Biochemist: This site on a universal stress protein from Anaerolineae mixes exposed hydrocarbon with charges of both signs. How does a nanobody cover one while accommodating the other?

The target: MIKKILVSLDGSQLAEKALPYAQLLAQKFEAELVLVRVLHLSSDFAGGIPGIGIVREQVIRERVEAKSYLDRVLLQLRSMRLSAHAIIMDVHPTAEAIVDLAAEEAVDLIVISTHGRSGLSRWIYGSVASKVLQYAPCPVFLVRASESAKRFAV

The starting nanobody: QVQLQESGGGLVQPGGSLRLSCAASGLSIKYSQMSWYRQAPGKERELVATTASGGIITQYADSVKGRFTISRDNAKNTVSLQMNSLKPEDTAVYYCNLLRIQETELYDYWGQGTQVTVSS

Co-folded model of the target and the binder:
Amino acid sequence: MIKKILVSLDGSQLAEKALPYAQLLAQKFEAELVLVRVLHLSSDFAGGIPGIGIVREQVIRERVEAKSYLDRVLLQLRSMRLSAHAIIMDVHPTAEAIVDLAAEEAVDLIVISTHGRSGLSRWIYGSVASKVLQYAPCPVFLVRASESAKRFAV
Amino acid sequence: QVQLQESGGGLVQPGGSLRLSCAASGLSIKYSQMSWYRQAPGKERELVATTASGGIITQYADSVKGRFTISRDNAKNTVSLQMNSLKPEDTAVYYCNLLRIQETELYDYWGQGTQVTVSS
Repeated sequence: MIKKILVSLDGSQLAEKALPYAQLLAQKFEAELVLVRVLHLSSDFAGGIPGIGIVREQVIRERVEAKSYLDRVLLQLRSMRLSAHAIIMDVHPTAEAIVDLAAEEAVDLIVISTHGRSGLSRWIYGSVASKVLQYAPCPVFLVRASESAKRFAV
Repeated sequence: QVQLQESGGGLVQPGGSLRLSCAASGLSIKYSQMSWYRQAPGKERELVATTASGGIITQYADSVKGRFTISRDNAKNTVSLQMNSLKPEDTAVYYCNLLRIQETELYDYWGQGTQVTVSS
């Protein structure tokens, strides 16, 4: 019985390709959608140059942007009478955060794209999708993110 | 209600050591970015060290690298700052900070501070 579906979104167009499938599955199963955005912390901020206050400010700014995006998605889903809520995480590594959240939320299905924010013109799976597939506590619905020319444009 | 309580401050001679501790209550630090800040008289508050949720990212201010070590104990809900080779320039009030995203909201909590004085 599928009652709770997690969809992972990273703000990229590639990750967004998972959303229509998660939406359809939620409609068919009358399931709740859990929208998850894990914030990106660049290695330059983590390992590098700036005063530590810059990392804090990046988290604060990225949370604002992530919330704005997720609120738009939630509005659209609720206009379609779907039950949904959103979770923003700043936990790394990203795949472990998704796996742990799925267990904590008792998620029945994870819906993810093969590529996301770091999805360059590469093989079928990004590193996040690969690790989620390997360690997920529930079934994974993998959405193949493809481009017209089979090349990553953005 | 969320509270952060610092302890371990005091007076120490140059070259000495202190260990600060911050006990959190009302919220688990497991999913929180935990940091130590300090503020000397007449100066702006500055970040000393941080440990991100998940434990992978640890950062230190250049002025304390190699001398200070931040550590967290999620089971005890505490974060610590081991301060070695203390210098007069380390004299400040030290604050514990908890920054957390819960659901989609940002929570930013501060302790009341503990005084560290490095003097002959």

Structural biologist: All structures and binding effects here are computed, with no experimental input. Numbering runs sequentially along each chain, without an antibody scheme. Each mutant is compared with the template, the best design so far.

Biochemist: Take T104D in CDR3. The threonine lies against target K67, A86 and I88, hydrogen-bonding to K67 and, through backbone, to R63.

Structural biologist: It is predicted to be very damaging. No reliable pose emerges, so I can only suspect that a carboxylate suits this partly nonpolar spot poorly.

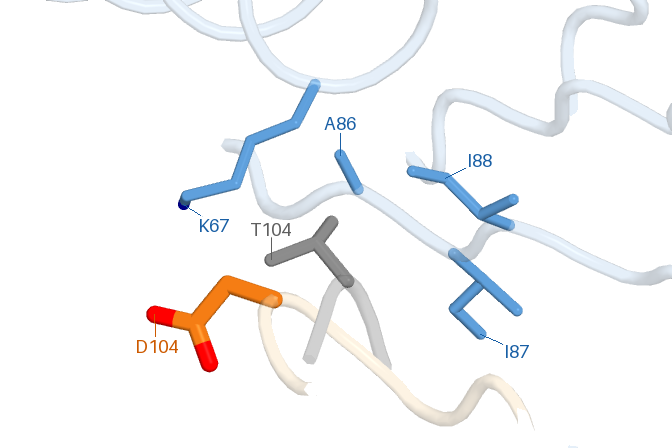
T104D overlaid on the template's pose near target K67, A86 and I88, with the old side chain gray, the new orange and target residues blue. Each close-up shows one of several predicted models, with close polar atoms joined by dashes; the text goes by what most predictions agree on, which may be fewer bonds.

Biochemist: What about S53G in CDR2, where serine hydrogen-bonds to target D90?

Structural biologist: That is computed to be favorable and becomes the template. Glycine only grazes target V91, H92 and P93, but CDR1 contacts shift: binder K30 pairs with target D100, and binder Y31 trades its bond to target E104 for packing on M89 and H92. Removing the side chain may let the nanobody settle differently.

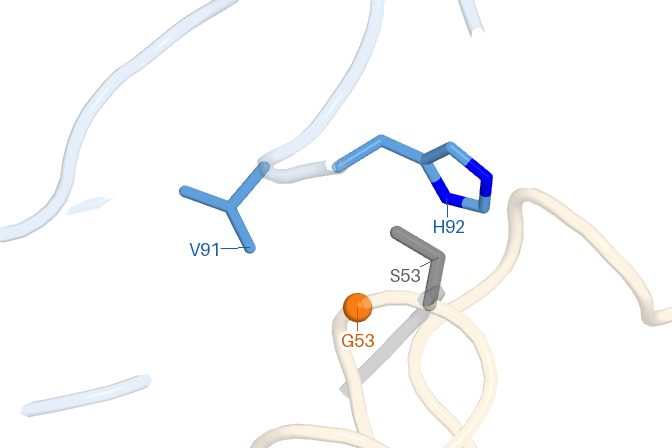
S53G near target V91 and H92, with the old binder overlaid on the new pose.

Biochemist: And I57T? This CDR2 isoleucine rests on target L41 and V91.

Structural biologist: It ranks worse. Threonine holds no lasting contact, and those new CDR1 contacts disappear. It is probably too small and polar for this patch.

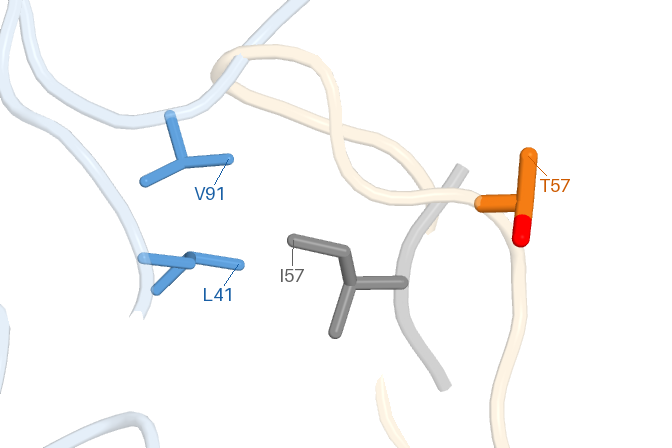
I57T beside target L41 and V91.

Biochemist: In CDR3, I101 packs against target R63, I88 and D90. What does I101Q do?

Structural biologist: It is expected to hurt badly. Glutamine retains only I88. Despite the charged neighbors, the position seems to need hydrocarbon, which can lie along an arginine's stem.

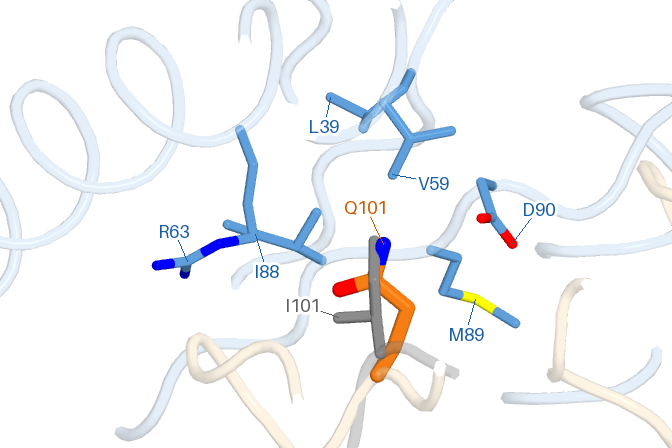
I101Q among target R63, I88 and D90.

Biochemist: T50 in CDR2 just brushes target V55. How does T50E fare?

Structural biologist: It is predicted to improve binding, so the template now carries S53G and T50E. Glutamate packs on target I52 and hydrogen-bonds to the G53 backbone, while binder Q59 moves from target V55 to I52. The extra length probably brings that loop within reach.

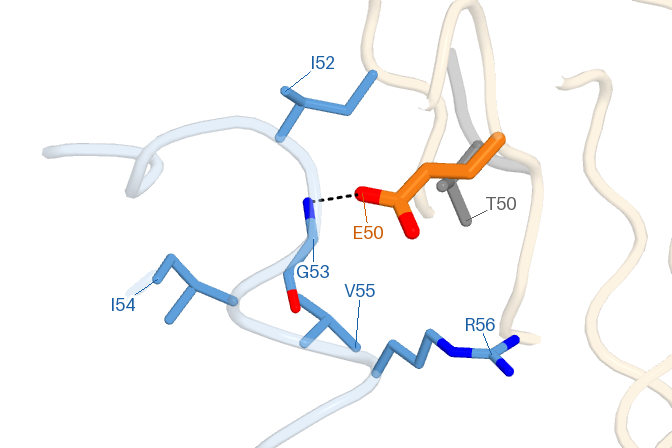
T50E near target I52, G53 and V55.

Biochemist: Consider L99Y, at a CDR3 leucine lying against target R56.

Structural biologist: That ranks far worse, although tyrosine touches target V59 and I60 as well as R56. The added contacts don't explain it; perhaps the ring crowds the helix.

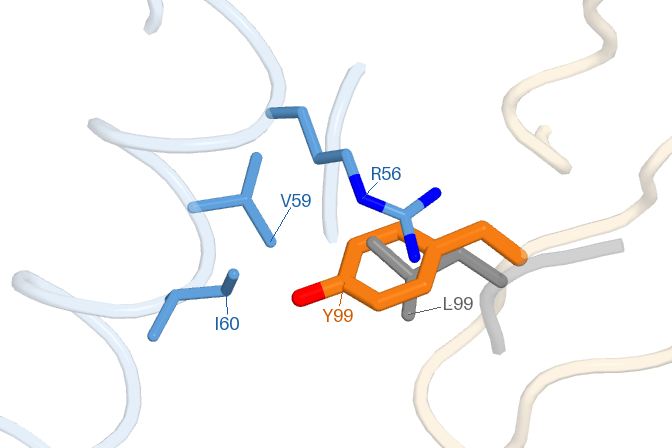
L99Y against target R56, V59 and I60.

Biochemist: And Q59E, where the CDR2 glutamine touches target I49 and I52?

Structural biologist: It is predicted to be tolerated, without gain, so glutamine stays. Glutamate keeps I52 but not I49, suggesting some latitude here.

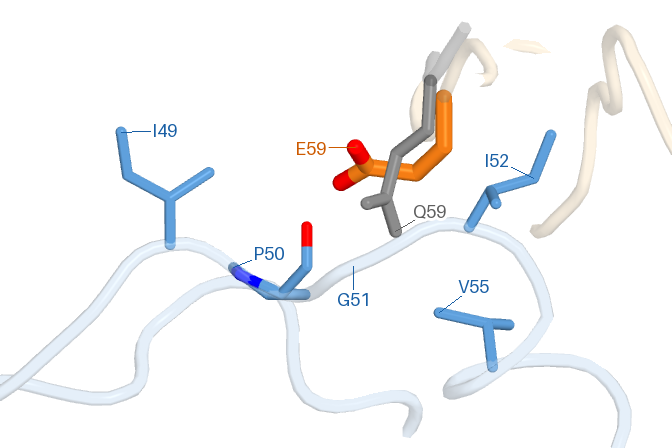
Q59E beside target I49 and I52.

Biochemist: What of I101D, replacing the isoleucine against target R63, I88 and D90?

Structural biologist: It is computed to be strongly unfavorable. Aspartate still touches I88 and forms a salt bridge with R63, but that apparently cannot repay burying a charge, especially near target D90.

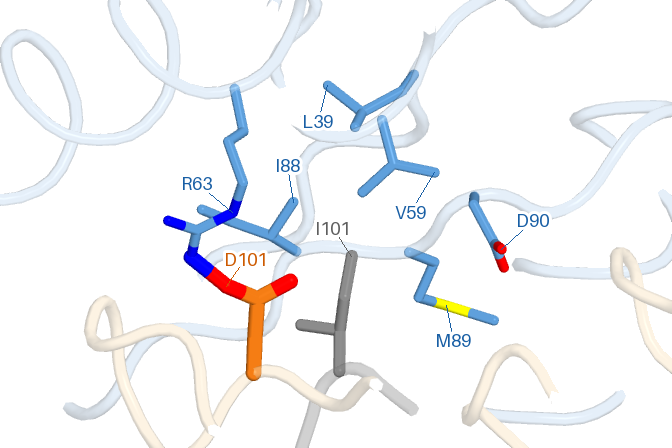
I101D among target R63, I88 and D90.

Biochemist: L106 in CDR3 leans on target I60 and R63. What happens with L106I?

Structural biologist: It ranks about the same, and leucine stays. Isoleucine touches both partners, so the exact branching seems unimportant.

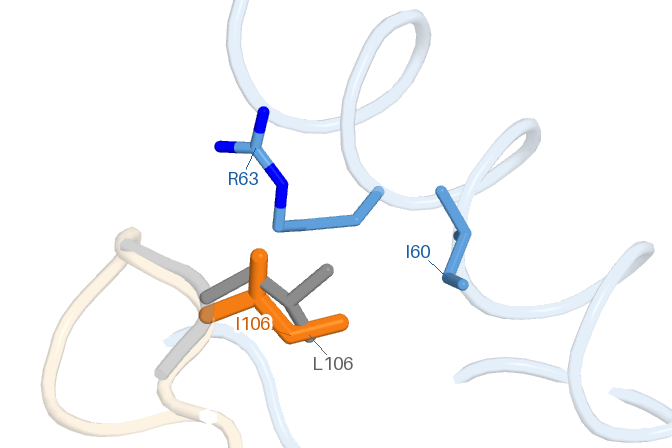
L106I against target I60 and R63.

Biochemist: And L106F, putting a ring against target I60 and R63?

Structural biologist: That is predicted to impair binding. Phenylalanine keeps both and adds target V59, so lost contacts aren't the explanation. A rigid ring may fit the helix awkwardly.

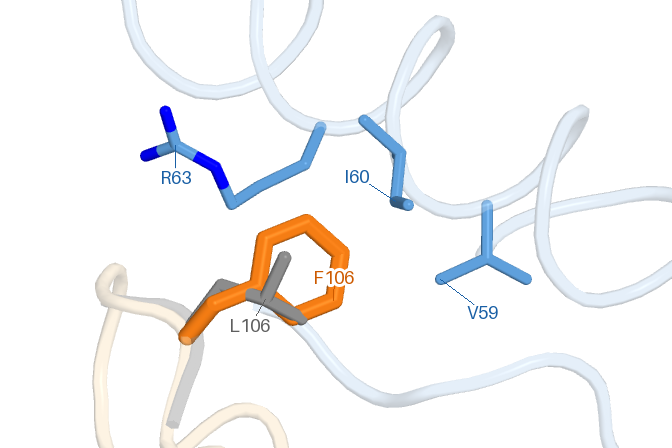
L106F against target V59, I60 and R63.

Biochemist: I101T keeps a branched side chain where isoleucine meets target R63, I88 and D90. How does it rank?

Structural biologist: Far worse. Threonine touches R63 and I88 and hydrogen-bonds to D90, while binder Q33 loses its own bond to D90. Again, a polar contact seems a poor substitute for hydrocarbon.

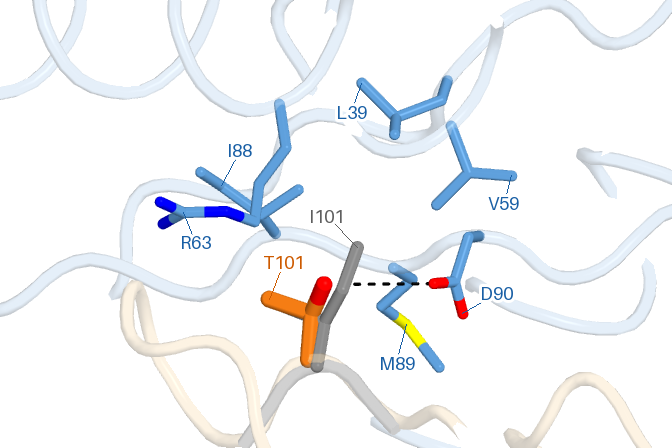
I101T among target R63, I88 and D90.

Biochemist: What about I56L, at the CDR2 residue resting on target P93?

Structural biologist: It is computed to be neutral and isn't carried forward. Leucine also covers the proline, which apparently accepts either shape.

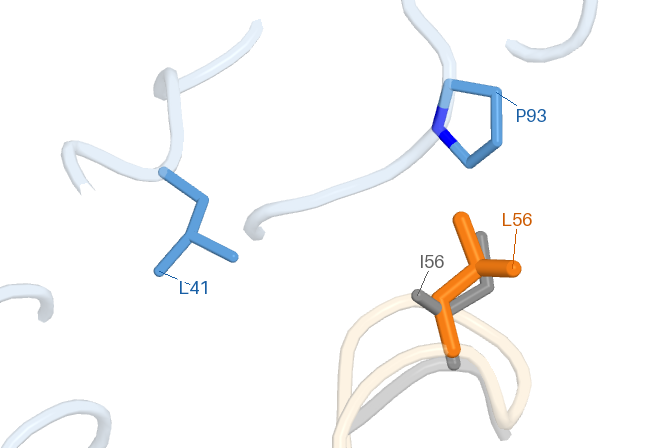
I56L near target L41 and P93.

Biochemist: Suppose T104D is made on the present template. Threonine still packs on target K67, A86 and I88, with a backbone bond to R63.

Structural biologist: Again it is predicted to be very damaging. Aspartate keeps the R63 bond and pairs with K67, but loses the packing and approaches the negative target D71. Binder E103 also loses its backbone bond to target I88. Repulsion and a disturbed loop probably outweigh the salt bridge.

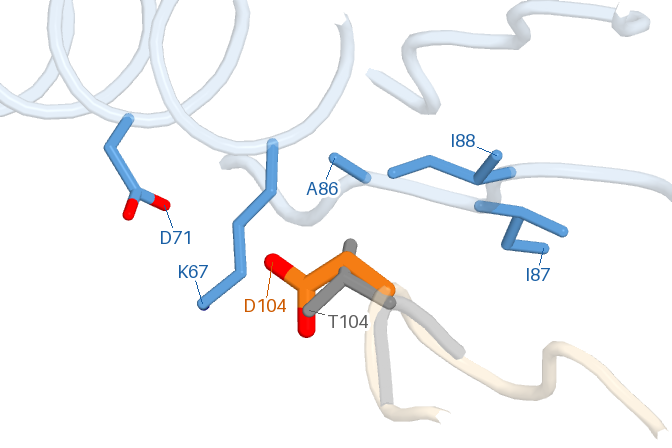
T104D near target K67, D71, A86 and I88.

Biochemist: How about L106M, for the leucine on target I60 and R63?

Structural biologist: It is predicted to be tolerated, though the template stands. Methionine reaches target V59, I60 and R63, as phenylalanine does, so its flexibility may be what distinguishes them.

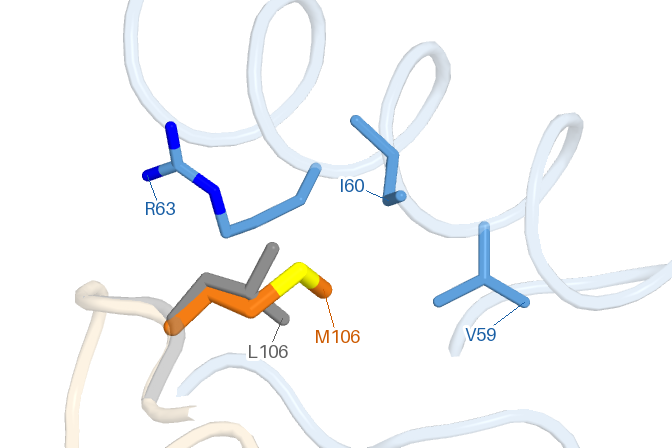
L106M against target V59, I60 and R63.

Biochemist: E105 in CDR3 forms salt bridges with target R63 and K67 and packs on the lysine. What does E105Q do?

Structural biologist: It ranks about level, and glutamate stays. Glutamine hardly touches either residue, so those bridges may contribute little, as is common where water competes for charges.

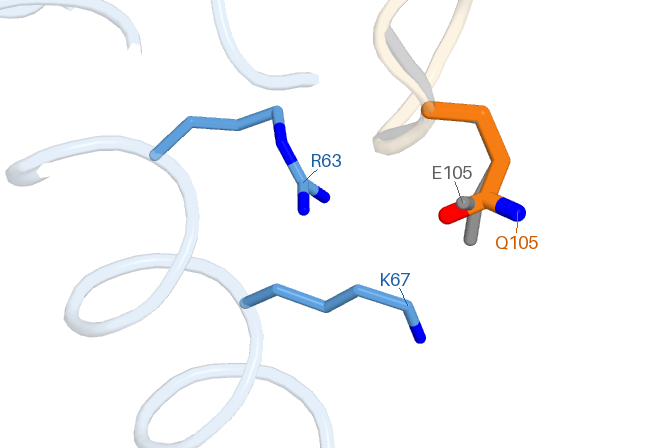
E105Q near target R63 and K67.

Biochemist: And L106N, swapping the leucine on target I60 and R63 for an amide?

Structural biologist: That is expected to hurt. Asparagine makes no persistent target contact, and CDR1 contacts rearrange. A short polar group presumably leaves I60 poorly covered.

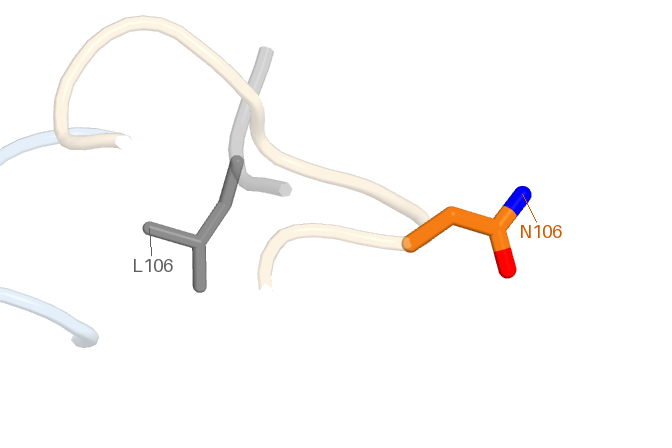
L106N with the old binder overlaid on the new pose, and no target residue near enough to draw.

Biochemist: What about I101Y, an aromatic where isoleucine meets target R63, I88 and D90?

Structural biologist: It ranks worse, though less drastically than the smaller polar replacements. Tyrosine keeps R63 and I88 and exchanges D90 for target L39, while binder T104 loses hold of target R63 and K67. The ring probably supplies nonpolar surface but displaces the loop.

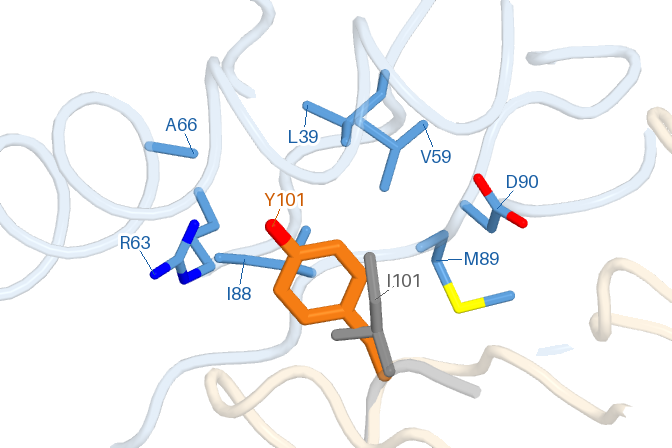
I101Y among target L39, R63, I88 and D90.

Biochemist: And E105G, removing the side chain that pairs with target R63 and K67?

Structural biologist: It is computed to be unfavorable. Glycine only skims R63, and binder I101 and E103 both lose contact with target I88. Since glutamine is tolerated without the salt bridges, I suspect glycine loosens the loop.

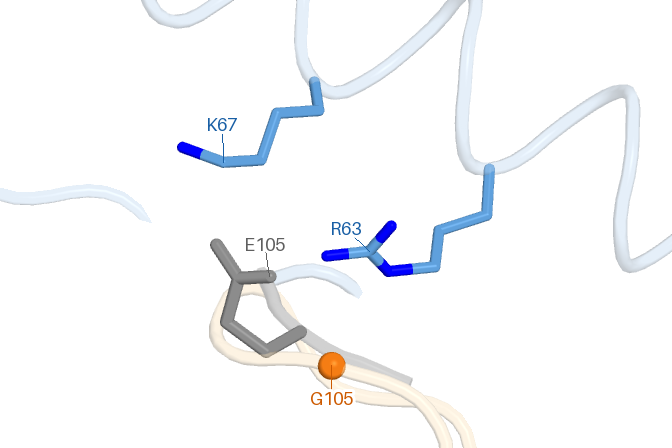
E105G near target R63 and K67.

Biochemist: Which design comes out best overall?

Structural biologist: The one with S53G and T50E. It ranks better than the start, and its interface is predicted with confidence.

Its sequence: QVQLQESGGGLVQPGGSLRLSCAASGLSIKYSQMSWYRQAPGKERELVAETAGGGIITQYADSVKGRFTISRDNAKNTVSLQMNSLKPEDTAVYYCNLLRIQETELYDYWGQGTQVTVSS

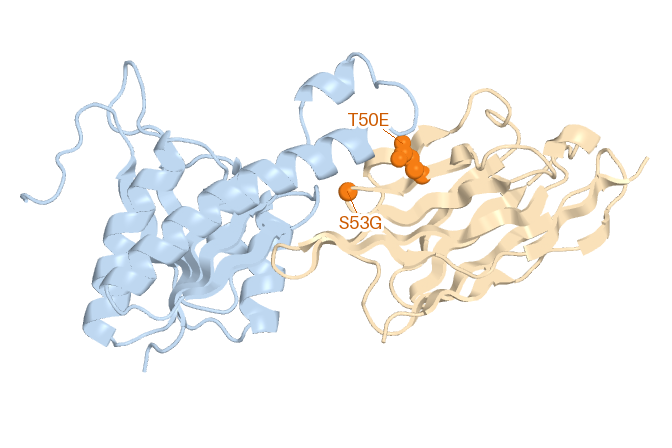
The final complex, target pale blue and binder pale orange, with the side chains changed by T50E and S53G as orange spheres.

Biochemist: So what does this target want from a binder?

Structural biologist: The predictions favor a compact CDR3 between the target's R63 helix and I88 strand: isoleucine at 101, threonine at 104, leucine at 99 and a flexible or branched aliphatic side chain at 106. Position 105 accepts glutamate or glutamine. In CDR2, they favor glycine at 53, glutamate at 50 reaching the target's G53 backbone, isoleucine at 57 and either isoleucine or leucine at 56. Binder K30 and Y31 engage the target around H92 and D100, and binder N97 and D108 hold target R56, though none of these four is varied.

Avoid the rings tried at 99, 101 and 106, small polar residues at 57, 101 and 106, aspartate at 104 and glycine at 105. In these predictions, a new salt bridge does not make up for lost nonpolar fit.